The target is a colicin D immunity protein domain-containing protein from an unclassified Bacillus.

Target sequence: MLDKYIKLIESFLKNEIGVAEFEKKYFKTFLNDPDEKELDEESFTILNDLFESVDCYWHECKPGEETDFEISEEQLRVDTQKALQGLYFLKRS

Starting nanobody, numbered sequentially along the chain: DVQLVESGGGLVQPGGSLRLSCAASESTYIRYRMAWYRQGPGEQRELVAVILYKGRTDYADSVKGRFTISRDNAKNMVYLLMSNLRPEDTAVYYCNRRGEDPWGQGTQVTVSS

Predicted starting complex, target first:
């Protein structure tokens, strides 16, 4: 079920929760997902790509100084928006 | 607390190879990106290689083409295959998620001519 991820992502993008709370909740939700094996490949790819972005987030990384393995909050928000649009597309399909 | 155990170090001649292994006491720890660091005599710890859960890798310039980081997610293991070893690769090698506590004891690699 993608709704729990969509709701969490939306709350972050609407600034209802901050990046630290989003990071903690995203790790907990994704790493302990009882429905993981029921996700289709496209949904899993989107969620895992976002997990890797969250895992690479570093609070001291400034915009413009990102690497493949350390990203700023600004870049995390870009990646999160991309993930959300992909999830919306898959849900409507 | 997670416990990290590095192994596979040893004494090797220049040009030789070694394979290091990393195990964590908590299987979910290995789901994160993982890295190898090394610390030579009188030096600070430096990043050597990084691997993401899905297998994307990156390396310090000094080891590109010689070292290969890999992971076995079913066994919750991370590895570092070191080839064409040089005396300057002599160090204690550590695995870690982000270069922060906790650290294991490390495994000594000694390359002597």
């Amino acid at each position: 079920m993608l709704d729990k991820y969509i709701k969490l992502i939306e709350s972050f993008l609407k600034n209802e929760i901050g990046v630290a709370e989003f990071e903690k909740k995203y790790f907990k939700t994704f790493l302990n997902d009882p429905d993981e094996k029921e996700l289709d490949e496209e949904s899993f790819t989107i969620l895992n790509d976002l997990f890797e972005s969250v895992d690479c987030y570093w609070h001291e990384c400034k915009p413009g100084e990102e690497t493949d393995f350390e990203i700023s909050e600004e870049q995390l928000r870009v990646d999160t928006q991309k993930a959300l649009q992909g999830l919306y597309f898959l849900k409507r399909s | 607390d997670v416990q990290l155990v590095e192994s596979g170090g040893g004494l090797v001649q220049p040009g030789g190879s070694l394979r290091l292994s990393c195990a964590a006491s908590e299987s979910t720890y290995i789901r994160y990106r993982m890295a190898w660091y090394r610390q030579g005599p009188g030096e600070q710890r430096e990043l050597v290689a990084v691997i993401l859960y899905k297998g994307r890798t990156d390396y310090a310039d000094s080891v590109k083409g010689r070292f290969t980081i890999s992971r076995d997610n079913a066994k919750n293991m991370v590895y570092l295959l070191m080839s064409n070893l040089r005396p300057e690769d002599t160090a204690v090698y550590y695995c870690n998620r982000r270069g922060e506590d906790p650290w294991g004891q490390g495994t000594q690699v000694t390359v002597s001519s």

All structures and binding outcomes here were computed, and none was measured.

## Mutant 1: Tyr32Val

The binder's Tyr32, in CDR1, lay against the target's Phe27, Leu31, Phe51 and Asp55. Swapping it for valine was disfavored by the calculation, and no reliable pose emerged. In this background the large ring may have been needed to span that mostly hydrophobic patch.

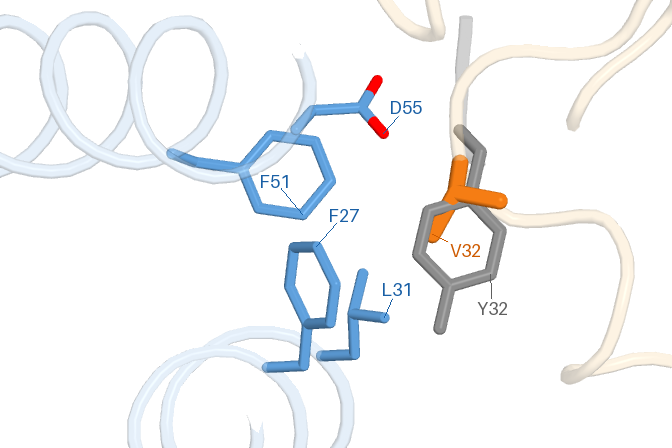
Tyr32Val beside target Phe27, Leu31, Phe51 and Asp55, with the old side chain gray, the new one orange and target residues blue. The close-ups each come from a single predicted structure, whose polar contacts are dashed; the description keeps to bonds found in a majority of the models.

## Mutant 2: Lys54Gln and Asp58Trp

In CDR2, Lys54 formed a salt bridge with target Asp49 and a backbone hydrogen bond to Glu52. Asp58 touched target Phe69 and sat near the like-charged Asp68. With both swapped, computed binding went up, and this mutant became the incumbent.

Gln54 hydrogen-bonded to target Asn48 and rested on Phe51, while the binder's new Trp58 lay on Phe69. Other contacts rearranged, and Tyr32 lost target Phe51. Replacing a repelled carboxylate with an aromatic ring plausibly helped, but neither swap was tested alone.

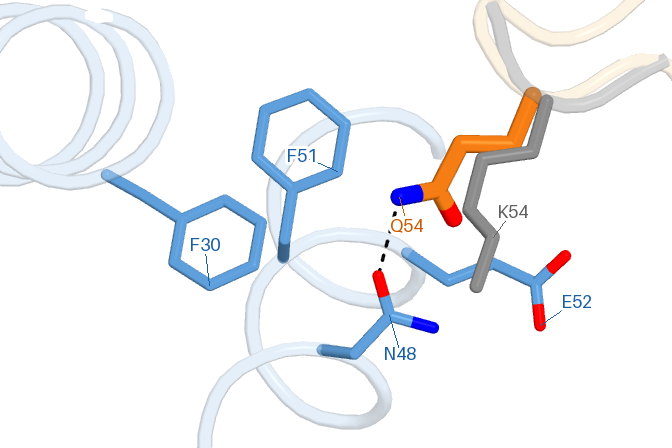
Lys54Gln near target Phe30, Asn48, Phe51 and Glu52, with the old binder laid onto the new pose.

## Mutant 3: Arg33Asn and Arg98Asn

Arg33 in CDR1 paired with target Glu70, hydrogen-bonded to the backbones of Cys56 and Phe69, and bonded to Asp55 through its own backbone. Arg98 in CDR3 paired with target Glu23 and leaned on the target's Trp58. The double mutant came out far behind in the prediction, without a dependable pose. Losing two positive charges against an acidic surface was the likely cause, though the blame could not be divided.

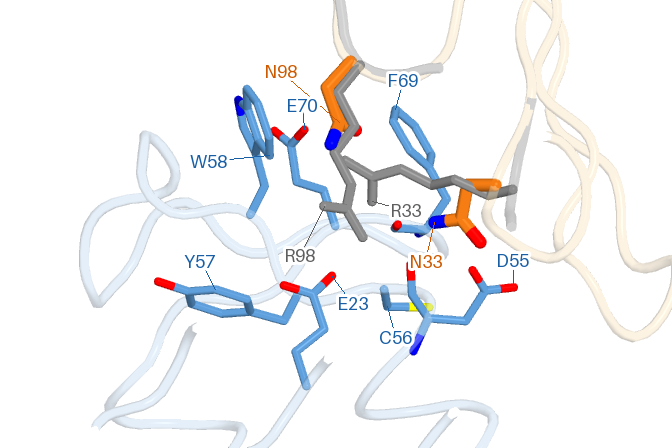
Arg33Asn and Arg98Asn laid onto the earlier pose, near target Glu23, Asp55, Trp58 and Glu70.

## Mutant 4: Arg98Leu

Here Arg98 alone was swapped, at its station beside target Glu23 and Trp58. The modelled interface deteriorated sharply, and the binder could not be placed with confidence. Leucine can cover an aromatic ring but cannot pair with a carboxylate, which suggested that hydrophobic contact was not enough here.

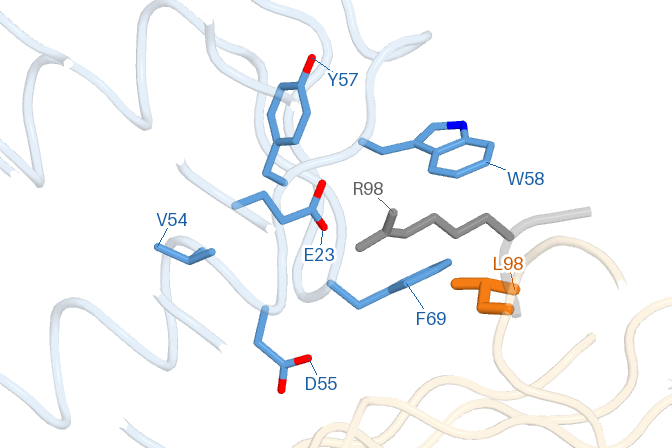
Arg98Leu near target Glu23, Asp55, Tyr57 and Trp58.

## Mutant 5: Arg33Tyr

Tyrosine replaced the arginine that reached target Glu70 and the backbones of Cys56 and Phe69. The calculation strongly disfavored it and gave no trustworthy complex. A single hydroxyl on a rigid ring probably could not stand in for a charged group that donates several hydrogen bonds at once.

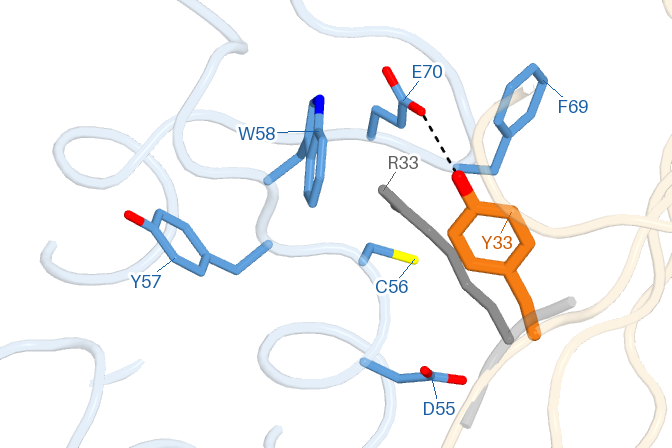
Arg33Tyr among target Asp55, Cys56, Phe69 and Glu70.

## Mutant 6: Leu52Lys

Leu52 in CDR2 rested on the target's Glu52 and Cys56. Lysine was predicted to be harmless but no improvement, so the incumbent stayed.

The pose shifted, with Lys52 still on target Glu52 and now hydrogen-bonded to the Asp68 backbone. The binder's Arg97 gained a salt bridge to target Asp55, while Gln54 lost its bond to Asn48 and Leu47 left Phe69. Gains and losses apparently cancelled.

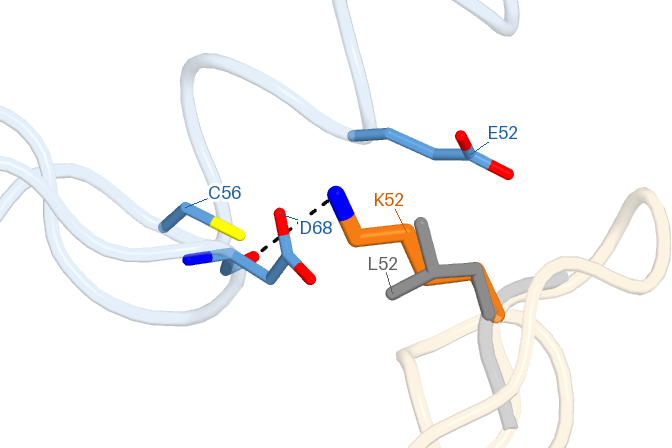
Leu52Lys near target Glu52, Cys56 and Asp68, with the old binder laid onto the new pose.

## Mutant 7: Gln54Tyr

The incumbent's Gln54 hydrogen-bonded to target Asn48 and touched Phe51. With tyrosine there, computed binding went down. The ring settled against target Phe30, Leu31 and Phe51, but the bond to Asn48 was gone. The added hydrophobic contact seemingly did not repay the loss of a well-placed amide.

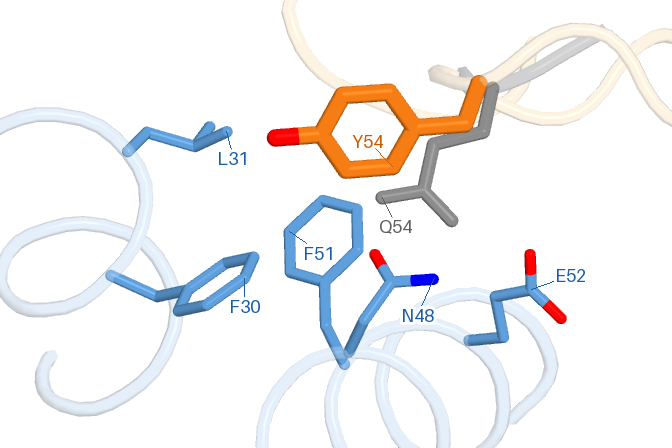
Gln54Tyr beside target Phe30, Leu31, Asn48 and Phe51.

## Mutant 8: Arg33His and Glu100Phe

This mutant altered Arg33, the partner of target Glu70 and the nearby backbone, together with Glu100 in CDR3, which touched the target's Trp58. The pair was predicted to be very harmful, and no convincing pose was found. Histidine is shorter than arginine and mostly neutral, so its swap could have explained the result; the effect of Glu100Phe remained unknown.

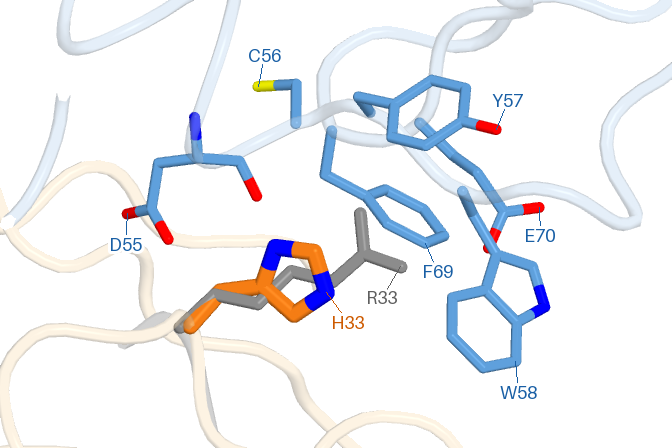
Arg33His laid onto the earlier pose, near target Asp55, Cys56, Phe69 and Glu70.

## Mutant 9: Leu52Tyr and Tyr53Met

Leu52 contacted target Glu52 and Cys56. Its neighbor Tyr53 covered target Leu31 and Phe51 and made a backbone hydrogen bond to Asp55. Swapping both put the design far behind in the prediction and left its placement uncertain. A ring may have crowded position 52, or methionine may have covered the hydrophobic patch poorly, or both.

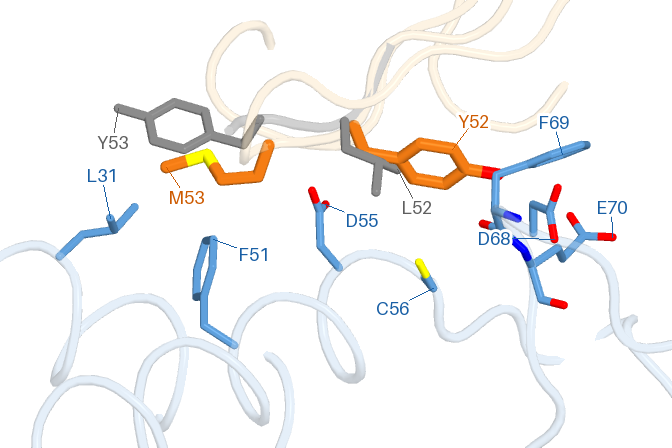
Leu52Tyr and Tyr53Met laid onto the earlier pose, near target Leu31, Phe51, Asp55 and Cys56.

## Mutant 10: Arg98Gly

Glycine removed the side chain that joined binder position 98 to target Glu23 and Trp58. Computed binding fell steeply, with no reliable pose. Both contacts were presumably forfeited, and the added flexibility may also have loosened CDR3.

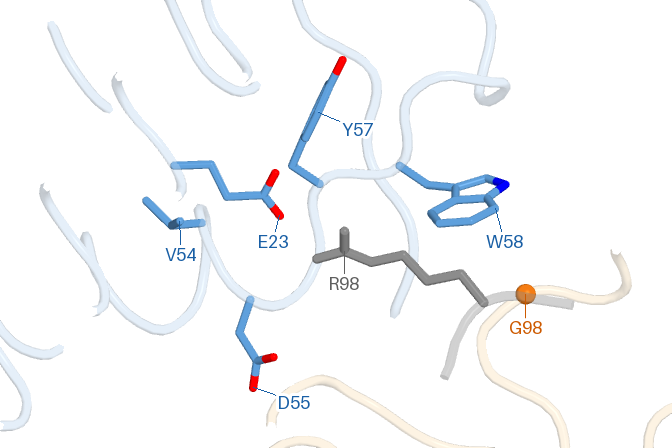
Arg98Gly near target Glu23, Asp55, Tyr57 and Trp58.

## Mutant 11: Tyr32Val

The first swap was repeated on the incumbent carrying Gln54 and Trp58, where Tyr32 touched only target Phe27. The modelled interface improved greatly, making this the new incumbent.

Val32 kept the Phe27 contact, and the binder's Arg33 gained a hydrogen bond to the backbone of target Asp55. With the ring already out of contact with its other partners, a compact side chain may have let CDR1 seat better. The same swap had thus given opposite predictions in two backgrounds.

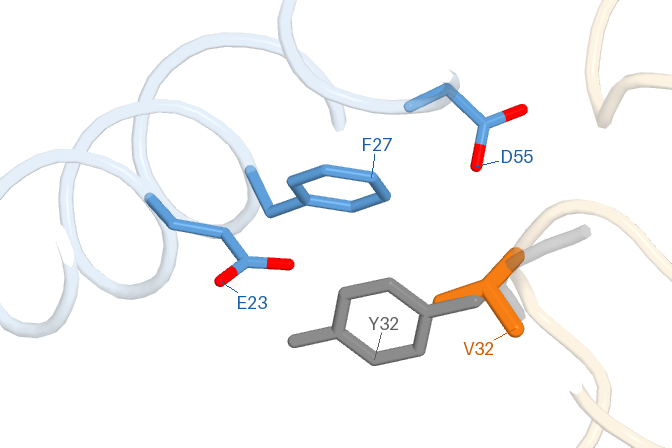
Tyr32Val near target Glu23, Phe27 and Asp55.

## Mutant 12: Leu52Pro

Proline took the place of the leucine lying on target Glu52 and Cys56. It was heavily disfavored by the calculation, which settled on no clear pose. Since lysine had been tolerated here, the likelier problem was proline's constrained backbone and missing amide hydrogen, which could have distorted CDR2.

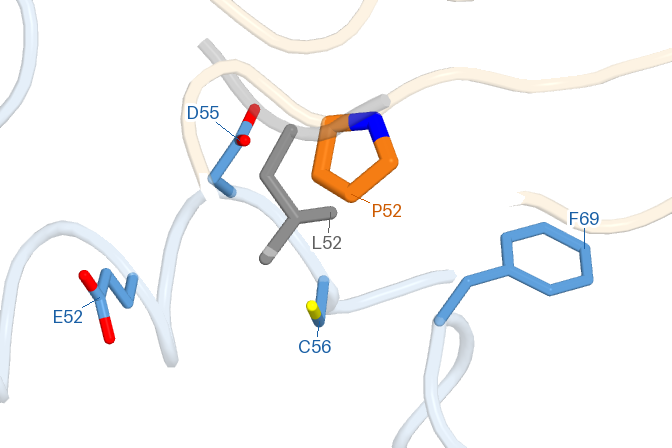
Leu52Pro near target Glu52, Asp55, Cys56 and Phe69.

## Mutant 13: Arg98Gln and Gly99Asp

Arg98 still engaged target Glu23 and Trp58, whereas Gly99 had no persistent contact. Together the swaps were predicted to be severely harmful, and the complex was poorly defined. They removed a positive charge and added a negative one near an acidic surface, a plausible cause, although their separate effects were unresolved.

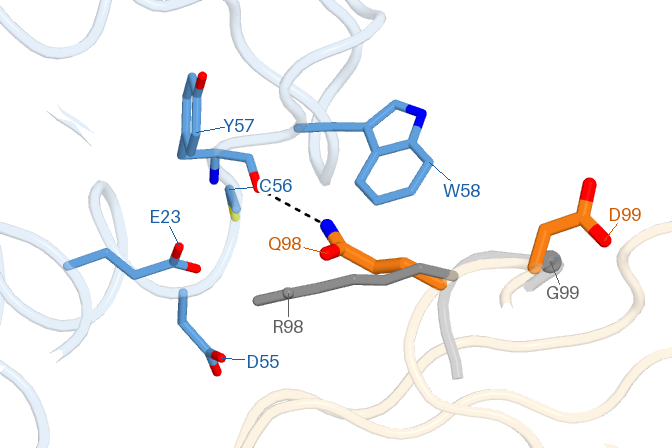
Arg98Gln and Gly99Asp near target Glu23, Asp55, Tyr57 and Trp58.

## Mutant 14: Arg31Leu

Arg31 in CDR1 only grazed the target's Phe27 and Leu31. The leucine mutant came out ahead in the prediction and took over as incumbent.

The new side chain made no lasting contact itself. Elsewhere, Arg97 gained a salt bridge to target Glu23, and Gln54 and Arg98 bonded to the backbones of target Asn48 and Tyr57, respectively. Arg33 lost its bond to the target's Asp55 backbone. The benefit seemed indirect, and the contacts did not reveal how it arose.

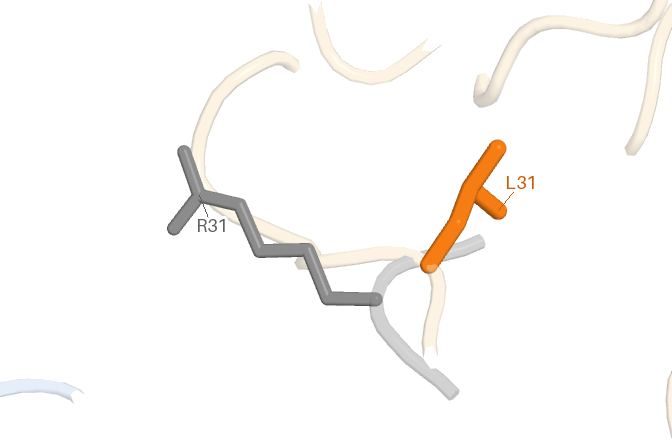
Arg31Leu, with no target residue close enough to be drawn.

## Mutant 15: Val32Asn

Val32, which sat against target Phe27, was swapped for a polar residue of similar size. Computed binding dropped markedly. Asn32 still touched Phe27, but the binder's Gln54 lost its bond to the backbone of target Asn48. An amide against a phenyl ring probably gave up water without finding a hydrogen-bonding partner, a cost valine avoided.

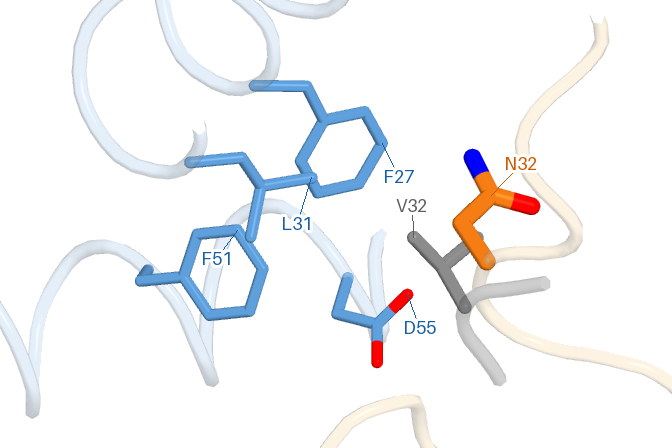
Val32Asn near target Phe27, Leu31, Phe51 and Asp55.

## Mutant 16: Tyr53Val

Tyr53 spanned target Leu31 and Phe51, with its backbone bonded to Asp55. On the swap to valine, the modelled interface deteriorated.

Val53 kept that bond and touched target Phe51 and Asp55, but no longer reached Leu31. Arg33 gained bonds to the target backbone, while Arg97 lost target Glu23 and Arg98 lost Tyr57. The ring's reach probably mattered, perhaps also for how the whole binder sat.

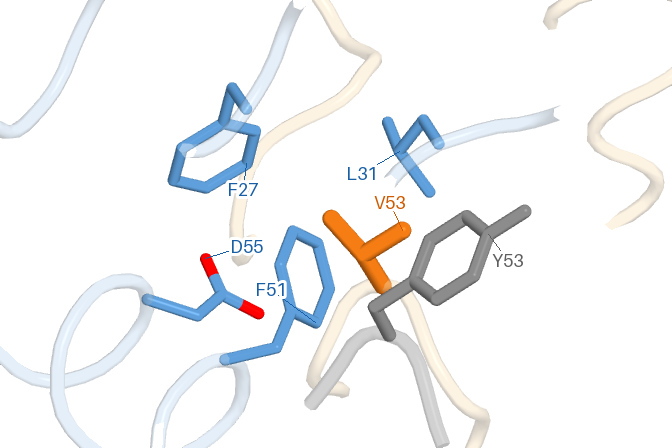
Tyr53Val near target Phe27, Leu31, Phe51 and Asp55.

## Mutant 17: Arg98Asn

By now Arg98 bonded to the backbone of target Tyr57, besides engaging Glu23 and Trp58. Asparagine was disfavored by the calculation. It retained only the contact with the target's Trp58, and the binder's Arg33 lost its salt bridge to Glu70 while gaining a bond to the Asp55 backbone. The penalty was milder than for earlier swaps here, possibly because this incumbent also held target Glu23 through Arg97.

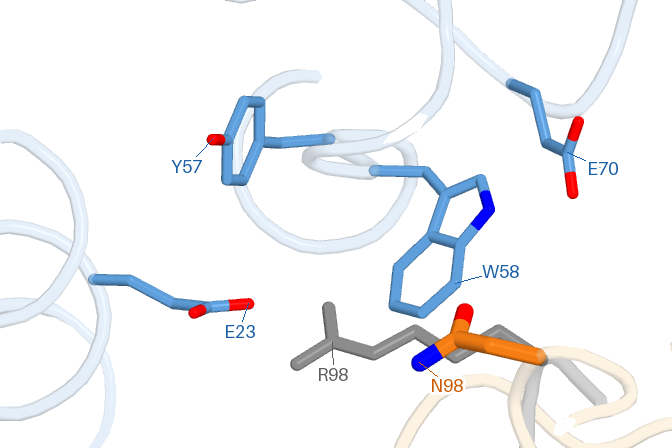
Arg98Asn near target Glu23, Tyr57, Trp58 and Glu70.

## Mutant 18: Arg33Tyr and Leu52Phe

Rings replaced both Arg33, with its links to target Glu70, Cys56 and Phe69, and Leu52, which lay on target Glu52 and Cys56. The mutant finished far behind in the prediction, lacking a credible pose. Arg33Tyr alone had done as badly in an earlier background, so little could be concluded about phenylalanine at 52.

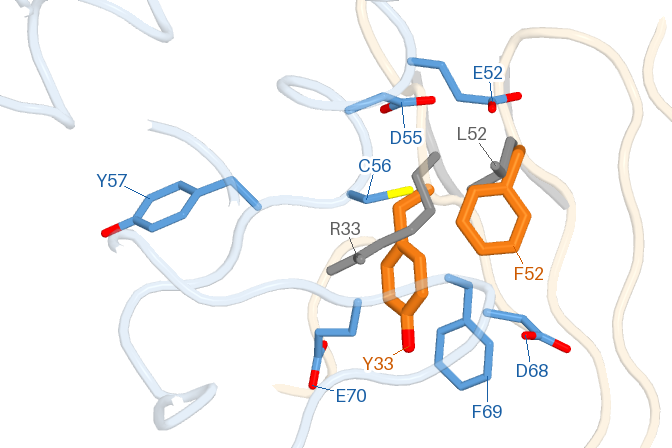
Arg33Tyr and Leu52Phe laid onto the earlier pose, near target Glu52, Asp55, Cys56, Phe69 and Glu70.

## The resulting design

The best design was mutant 14, carrying Arg31Leu, Tyr32Val, Lys54Gln and Asp58Trp. It came out far ahead of the start in the prediction, with a confidently modelled interface.

Final sequence: DVQLVESGGGLVQPGGSLRLSCAASESTYILVRMAWYRQGPGEQRELVAVILYQGRTWYADSVKGRFTISRDNAKNMVYLLMSNLRPEDTAVYYCNRRGEDPWGQGTQVTVSS

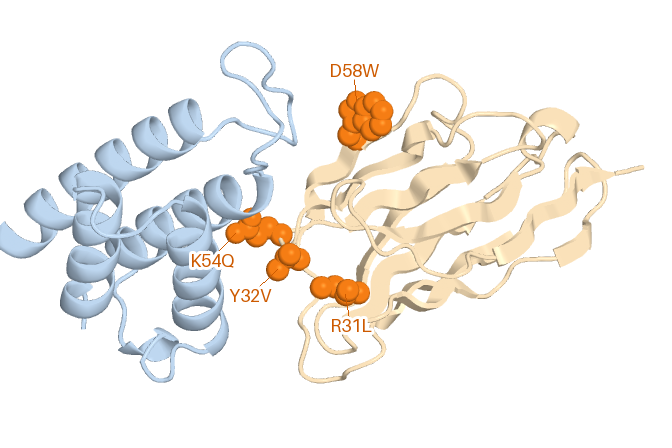
The whole final complex, with the target pale blue, the binder pale orange and side chains that differ from the start as orange spheres.

## What the target wanted

The predictions favored long, positively charged side chains facing the target's acidic groups. The binder's Arg33 tied together target Glu70 and the nearby backbone, while Arg98, joined by Arg97, held Glu23. Every mutant that replaced Arg33 or Arg98 fell behind.

On the target's hydrophobic surfaces, the calculation preferred a small nonpolar Val32 against Phe27, though only once Gln54 and Trp58 were present, and an aromatic Tyr53 across Leu31 and Phe51. The binder's Leu47, Val50 and Trp58 gathered around target Phe69. Glutamine was favored over tyrosine at binder position 54, beside target Asn48, although Gln54 and Trp58 were only ever introduced together. Position 52 accepted leucine or lysine, and position 31 did better with leucine than arginine despite making no steady contact.

The predictions argued against removing either key arginine, placing asparagine at 32 or proline at 52, shrinking Tyr53 to valine, or trading the amide at 54 for a ring.